Biochemist: What is the target, and where is the site?

Structural biologist: It is a CENP-V/GFA domain-containing protein from Agaricomycetes fungi. The site spans strands, loops and helical turns, with several aromatic side chains. The structures are models, so every binding effect is a prediction rather than a measurement.

Biochemist: The target sequence is MSHPQEVENKTKVIRGSCFCEGVSYAVTGKPLLSAFCHCTNCQRLTGCPFVHTIHYDFPDFSWTHPEPYISRLSAYGIPSKPWKTRYRCRKCGCTVASHNSRTNHWSVWGAQLGRAEDGTVLNWENVKPTAHIFYGTRMLEINDALGKWEGYEDTSERIVQQ

The starting minibinder is QLNLNMTREEAIKLAQKLINSPALALLYQVNPEAFEKFVLLLNELMQAKDPDTRKKVIKEIDAAEKEVEAILASPEGKEEARRQ

Predicted structure:
């Protein structure tokens, strides 16, 4: 009976899906990064002022819709970044995940993760962001306690709010 | 000449090798539609759990590699390689 909490955390499976739920995935383990990203690429790709991006190591991501997985997916690469492949649901058009062939990391959108009945994100403590990144191109000021960074957290200039 | 009976772990290693190849980066610049088709096959290889699905995908990758070789050997492919 020593530490059931530690065992559960190592095996916790967190699920996400596109809008129509036809494309789905699971992630496990600790995110490599979880942040609110304000960069212009994210804004243009999604039409959102900022996004919750969560990065995972290669073995921590799996598709969970039926095989063959590609039957429900399309793929897109931004010309200036061909190493990053962005996957979309063929049916509803939602972007769902991306793979970086240089780092072998997967990324997912926090807003697509499973919700409780009250609409809150399930397992929030496991996936909650630690920072706002690429904050210099923000469309609005966010007045929360999270650090704001010109680039990635701890490796770029911190933006000090007045 | 790909091993149709490779394990899931071996299939993941193969897909990672092909995804990171210079040929794939070049393919994107020469023929984006062929790039998309090939990347989707590699994604399936990385993620497929069913051995029969894996065998089918391996055969498709083997055929797709020959198509990629032909595309990159074309005048357009050679010109793009020179620009890189």
């Amino acid at each position: 009976m020593s530490h059931p909490q530690e065992v559960e955390n190592k095996t916790k499976v967190i699920r996400g899906s596109c809008f129509c739920e036809g494309v789905s995935y699971a992630v496990t383990g600790k995110p490599l990064l979880s942040a609110f990203c304000h960069c212009t690429n994210c804004q243009r790709l999604t039409g959102c002022p900022f996004v919750h991006t969560i990065h995972y190591d290669f073995p921590d991501f799996s598709w969970t819709h039926p095989e063959p997985y590609i039957s429900r997916l399309s793929a897109y690469g931004i010309p200036s970044k061909p190493w990053k492949t962005r996957y979309r649901c063929r049916k509803c058009g939602c972007t769902v995940a991306s793979h970086n062939s240089r780092t072998n990391h997967w990324s997912v959108w926090g807003a697509q993760l499973g919700r409780a009945e009250d609409g809150t994100v399930l397992n929030w403590e496991n996936v909650k962001p630690t920072a706002h990144i690429f904050y210099g191109t923000r469309m609005l000021e966010i007045n929360d306690a999270l650090g704001k960074w010109e680039g990635y957290e701890d490796t770029s200039e911190r933006i000090v709010q007045q | 000449q790909l091993n149709l009976n490779m394990t899931r772990e071996e299939a993941i290693k193969l897909a990672q090798k092909l995804i990171n190849s210079p040929a794939l980066a070049l393919l994107y610049q020469v023929n984006p539609e062929a790039f998309e088709k090939f990347v989707l096959l590699l994604n399936e290889l990385m993620q497929a759990k069913d051995p029969d699905t894996r065998k089918k995908v391996i055969k498709e990758i083997d055929a797709a590699e020959k198509e990629v070789e032909a595309i990159l050997a074309s005048p357009e492919g050679k010109e793009e390689a020179r620009r890189q």

Take the binder substitutions Ile19→Tyr, Tyr28→Trp, Ala48→Glu and Lys49→Tyr. Originally, Ile19 touches target Ser101, Tyr28 lies along Gly77 to Pro79, Ala48 grazes Glu67 and Tyr69, and Lys49's backbone hydrogen-bonds to Glu67. Is predicted binding weaker or stronger?

Structural biologist: Weaker. No reliable binding arrangement emerges, and no single substitution can be blamed.

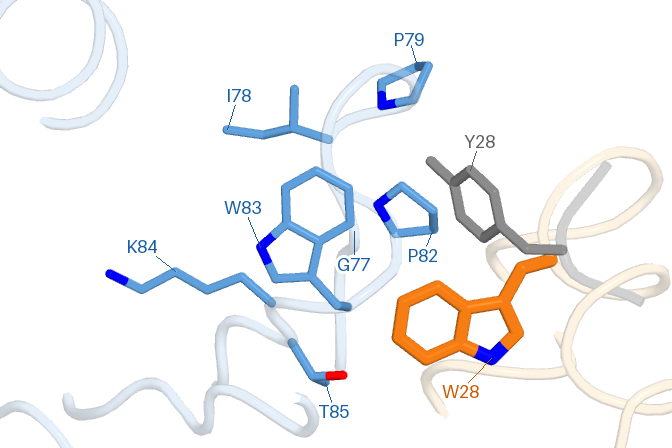
Tyr28→Trp overlaid on the earlier pose near target Gly77 to Pro79, with the old side chain gray, the new orange and target residues blue. The close-ups each come from a single predicted structure, whose polar contacts are dashed; only those that persist from model to model count as bonds in the text.

Biochemist: Consider Gln16→Glu, Asn20→Pro, Phe35→Met and Ala48→Ile. Gln16 touches target Asn104, Asn20 hydrogen-bonds to Ser101's backbone, and Phe35 and Ala48 make only glancing contact. Would this variant be expected to bind less well than the running best?

Structural biologist: Yes, less well, with no dependable pose. Proline could disturb the first helix, but its effect is not isolated.

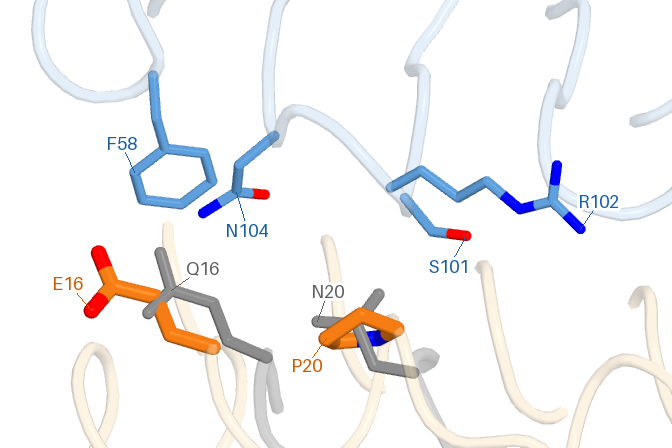
Asn20→Pro and Gln16→Glu near target Ser101, Arg102 and Asn104.

Biochemist: Can Lys49→Met alone, at the residue whose backbone bonds to target Glu67, out-bind the running best in the models?

Structural biologist: No, it falls short, and its placement is uncertain. Methionine has the same backbone, so that contact doesn't explain the loss.

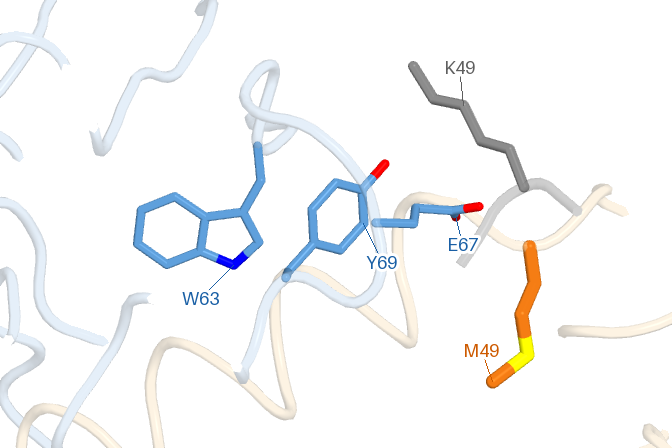
Lys49→Met overlaid on the earlier pose near target Trp63, Glu67 and Tyr69.

Biochemist: Tyr28→Ala removes a ring that lies along target Gly77 to Pro79 and hydrogen-bonds to Gly77's backbone. Is predicted binding looser or tighter?

Structural biologist: About equal, so the starting design stays. The binder sits differently, with Ala28 just brushing target Ser101, so the tie says little about the ring's value in the original pose.

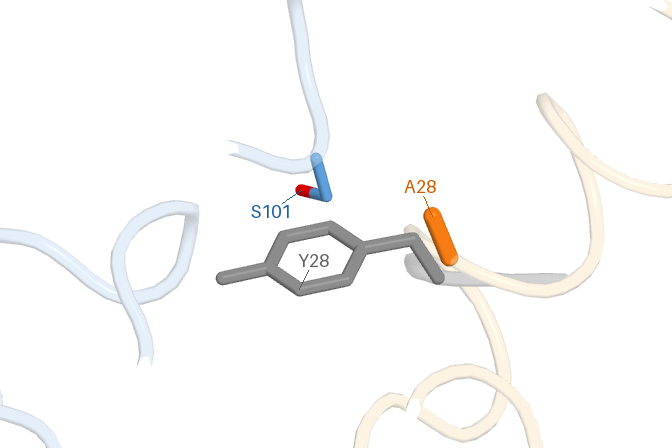
Tyr28→Ala near target Ser101.

Biochemist: Met46 rests against target Phe58. Would Met46→Tyr bind less well in the models?

Structural biologist: Yes, and no convincing pose remains. Perhaps a rigid ring cannot fit where flexible methionine does.

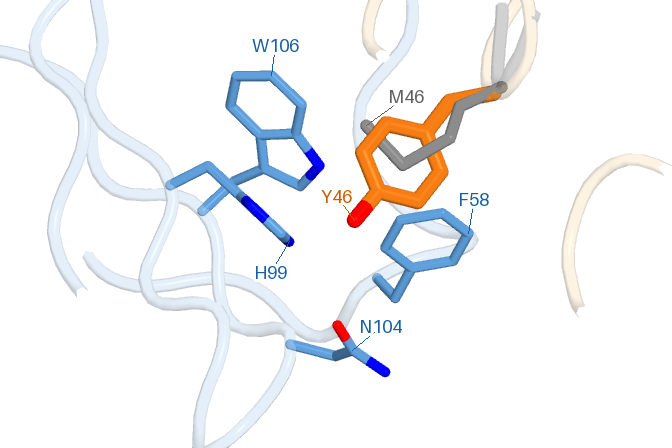
Met46→Tyr near target Phe58, His99 and Trp106.

Biochemist: Phe35 only skims target Pro82 and Thr85. Is Phe35→Trp predicted to out-bind the running best?

Structural biologist: Yes, by a wide margin, and it becomes the running best. Trp35 lies against target Tyr76 and Gly77, so the larger ring probably reaches surface that phenylalanine misses. Elsewhere, binder Thr53 gains a hydrogen bond to Glu67, while binder Gln16 and Val39 lose contact with Asn104 and Tyr87, respectively.

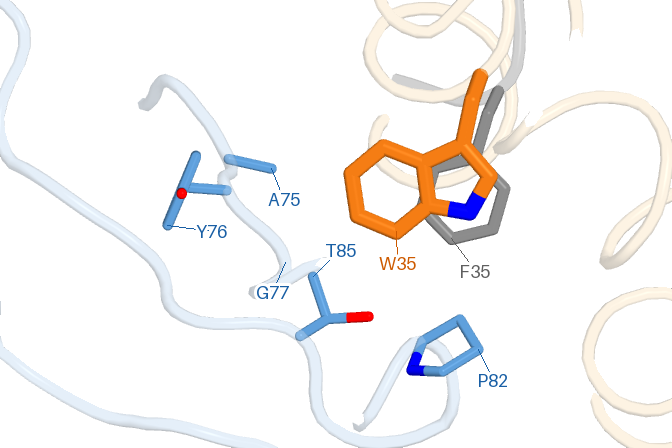
Phe35→Trp near target Tyr76, Gly77, Pro82 and Thr85.

Biochemist: With Trp35→Arg at that Tyr76 and Gly77 contact, is predicted binding weaker or stronger?

Structural biologist: Weaker. Arg35 hydrogen-bonds to target Pro82's backbone, which apparently cannot replace the broad ring's packing.

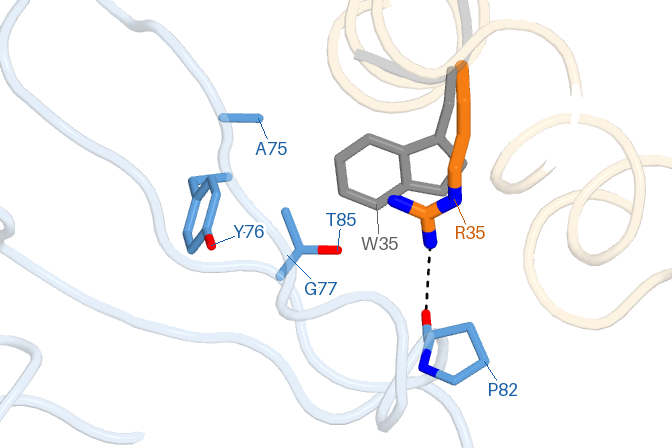
Trp35→Arg near target Tyr76, Gly77 and Pro82.

Biochemist: Lys49 still bonds to target Glu67 through its backbone. Would Lys49→Arg be expected to bind less well?

Structural biologist: No, about as well, and lysine stays. Arg49 keeps that bond and adds one to target Ser62, while binder Gln47 reaches Trp106. These additions seem to count for little.

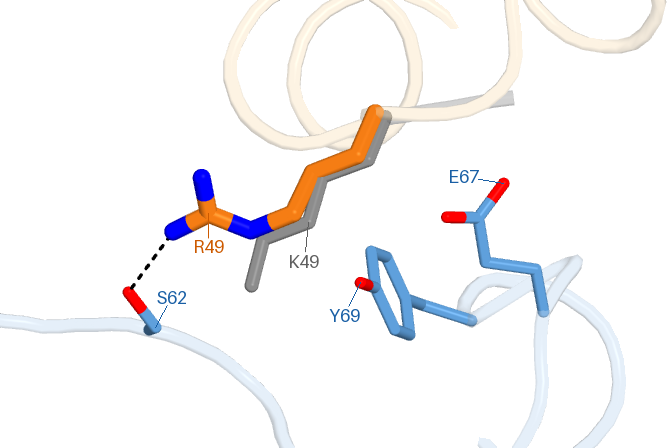
Lys49→Arg near target Ser62, Glu67 and Tyr69.

Biochemist: Asn43 hydrogen-bonds to target Trp63 and touches Tyr87. Can Asn43→Met beat the running best in predicted binding?

Structural biologist: Yes, it can, and it is carried forward. Met43 nestles against target Trp63, Tyr87 and Trp106, and binder Gln47 also meets Trp106. This aromatic cluster seems to prefer a flexible, nonpolar partner to a small amide.

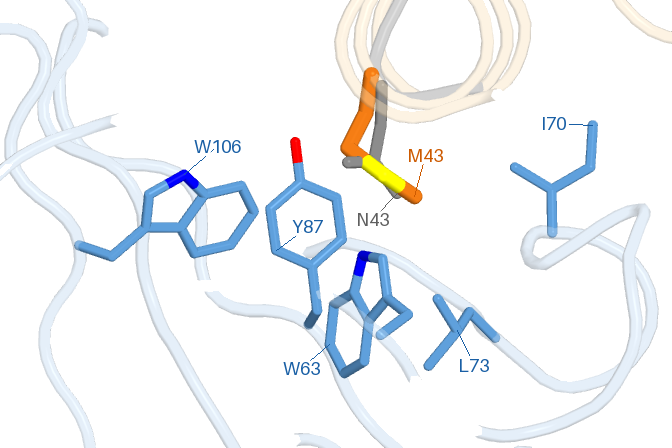
Asn43→Met near target Trp63, Tyr87 and Trp106.

Biochemist: The binder's own Ser74, in a loop, has no lasting target contact. Does Ser74→Thr lower or raise predicted affinity?

Structural biologist: It stays about level, so serine remains. Threonine makes no persistent contact either, which probably explains the tie.

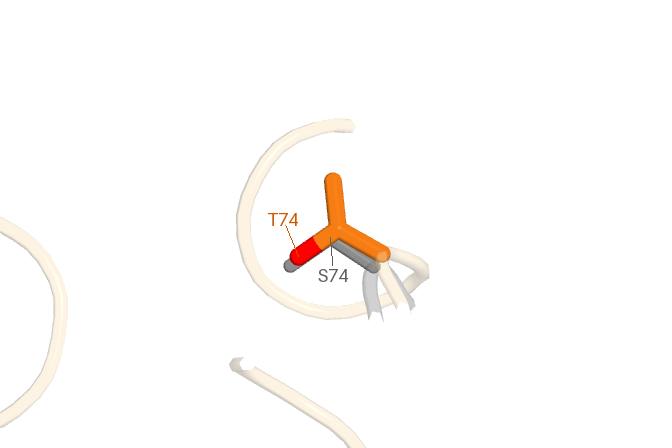
Ser74→Thr on the binder, with no target residue close enough to draw.

Biochemist: Glu44 sits near the like-charged target Glu67, touches Pro68 to Ile70, and hydrogen-bonds to the backbone of Tyr69 and Ile70. Would Glu44→Met bind less well in the models?

Structural biologist: Yes, far less well. Met44 touches Pro68 and Ile70 but cannot make those bonds. Binder Lys49 and Asp50 also lose backbone bonds to Glu67, and Gln47 leaves Trp106, although Gln16 gains contacts. Glutamate's anchoring likely outweighs any charge repulsion.

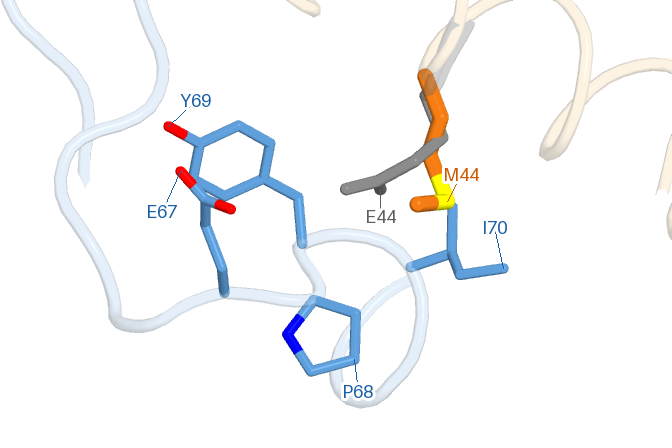
Glu44→Met near target Glu67, Pro68, Tyr69 and Ile70.

Biochemist: Tyr28 now touches target Gly77 and Pro79 and bonds to Gly77's backbone. Is Tyr28→His predicted to out-bind the running best?

Structural biologist: No, it ties and is not kept. His28 preserves those contacts, suggesting a smaller polar ring can do the same job. New contacts from binder Ala25 to Pro82 and binder Gln29 to Pro79 bring no clear benefit.

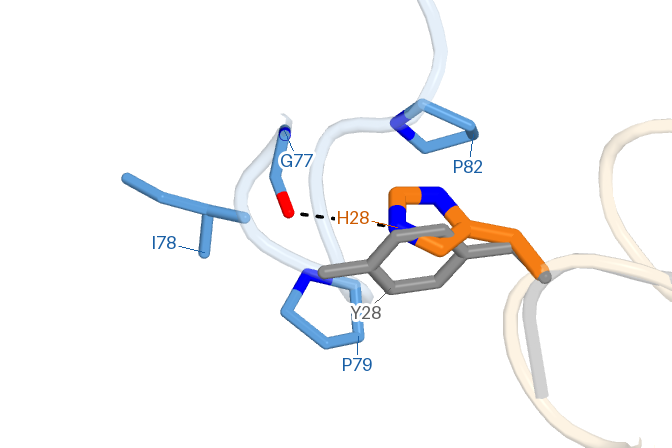
Tyr28→His near target Gly77, Pro79 and Pro82.

Biochemist: Glu36 leans on target Ala75 and hydrogen-bonds to its backbone. With Glu36→Ile, is modelled binding looser or tighter?

Structural biologist: Looser. Ile36 hardly reaches Ala75, and this exposed backbone probably needs a polar partner.

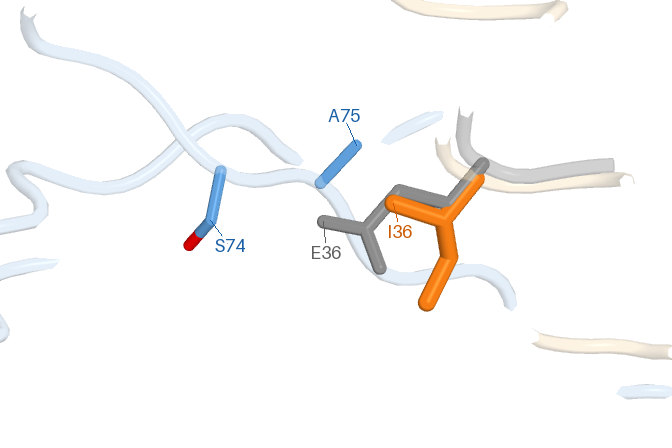
Glu36→Ile near target Ser74 and Ala75.

Biochemist: Val39 contacts target Thr85. Would Val39→Tyr be expected to bind less well?

Structural biologist: Yes, less well. Tyr39 adds a hydrogen bond to Thr85, and small gains appear elsewhere, but binder Leu40 loses target Leu73. The bulky ring may nudge the helix out of its seat.

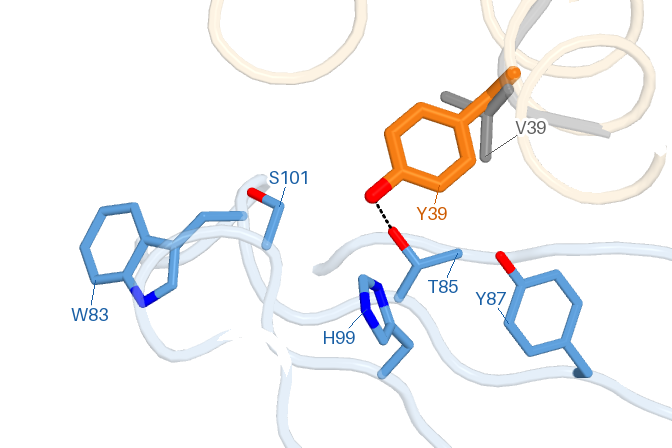
Val39→Tyr near target Trp83, Thr85 and Tyr87.

Biochemist: Leu40 fits among target Ile70, Leu73, Ser74, Ala75 and Tyr87. Can Leu40→Lys out-bind the running best in the models?

Structural biologist: No, it falls short. Lys40 keeps Ile70 and Ala75 and hydrogen-bonds to Leu73's backbone, but gives up the other packing. A charge is probably costly in this largely nonpolar hollow.

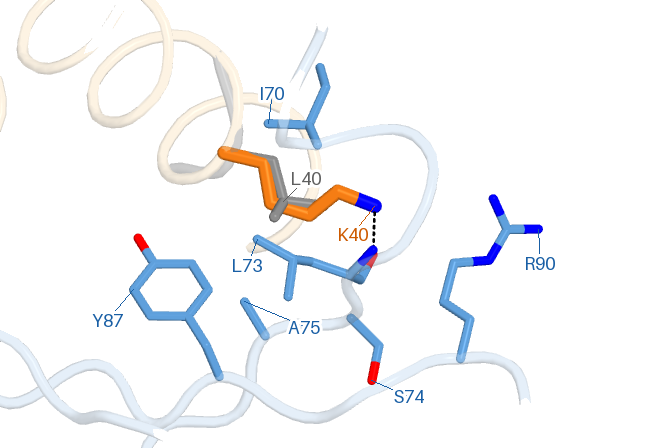
Leu40→Lys near target Ile70, Leu73, Ala75 and Tyr87.

Biochemist: Take Ile19→Leu, Tyr28→His, Val39→Thr and Thr53→Ser together. The old residues meet, respectively, target Ser101, Gly77 and Pro79, Thr85, and Glu67. Is predicted binding weaker or stronger?

Structural biologist: Stronger, and all are kept. Each new residue retains its predecessor's contacts. Binder Gln16 gains a bond to Ser101's backbone and touches Asn104, while binder Lys49 and Asp50 lose their backbone bonds to Glu67. The fit may be subtly better, but no substitution can take the credit, and Tyr28→His alone only ties.

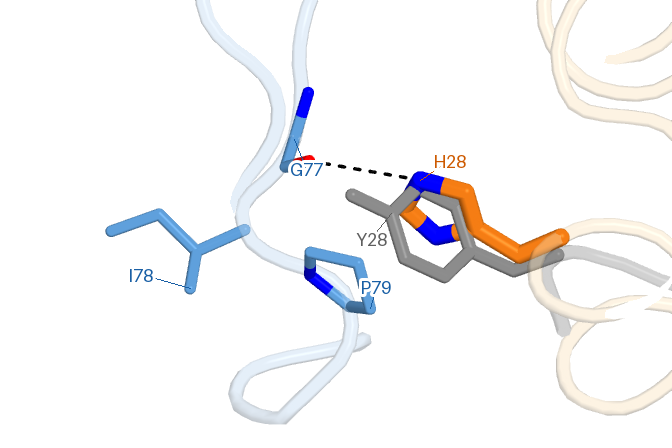
Tyr28→His near target Gly77, Ile78 and Pro79.

Biochemist: Which design is best overall?

Structural biologist: That variant, which also carries Phe35→Trp and Asn43→Met. It has a confidently modelled interface and is predicted to bind far better than the start. Its sequence is QLNLNMTREEAIKLAQKLLNSPALALLHQVNPEAWEKFTLLLMELMQAKDPDSRKKVIKEIDAAEKEVEAILASPEGKEEARRQ

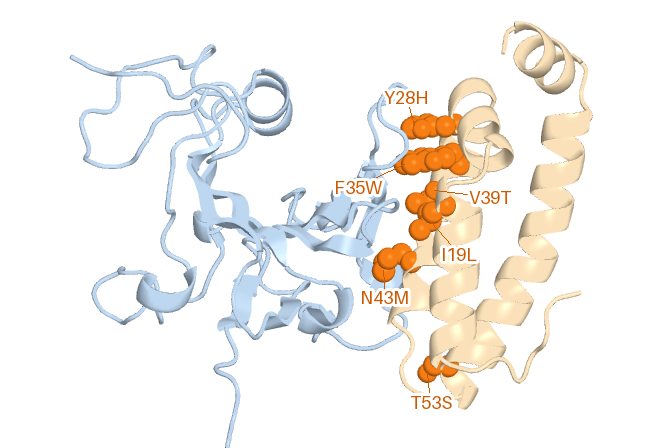
The whole complex, with the target pale blue, the binder pale orange and side chains that differ from the start as orange spheres.

Biochemist: What does this target want from a binder?

Structural biologist: The predictions favor an interface centered on the binder's third helix: a broad aromatic at 35 against target Tyr76 and Gly77, leucine at 40 in the hollow by Ile70 and Leu73, methionine at 43 against Trp63, Tyr87 and Trp106, and methionine at 46 against Phe58. Glutamates at 36 and 44 hold the target's backbone, with Glu44 especially important. Binder Gln16 and Asn20 add hydrogen bonds around Ser101, though neither is varied alone. Position 39 suits a small side chain, 28 accepts tyrosine or histidine, and 49 accepts lysine or arginine.

The models argue against positive charge at 35 or 40, tyrosine at 39 or 46, methionine at 49, and nonpolar replacements for those two glutamates.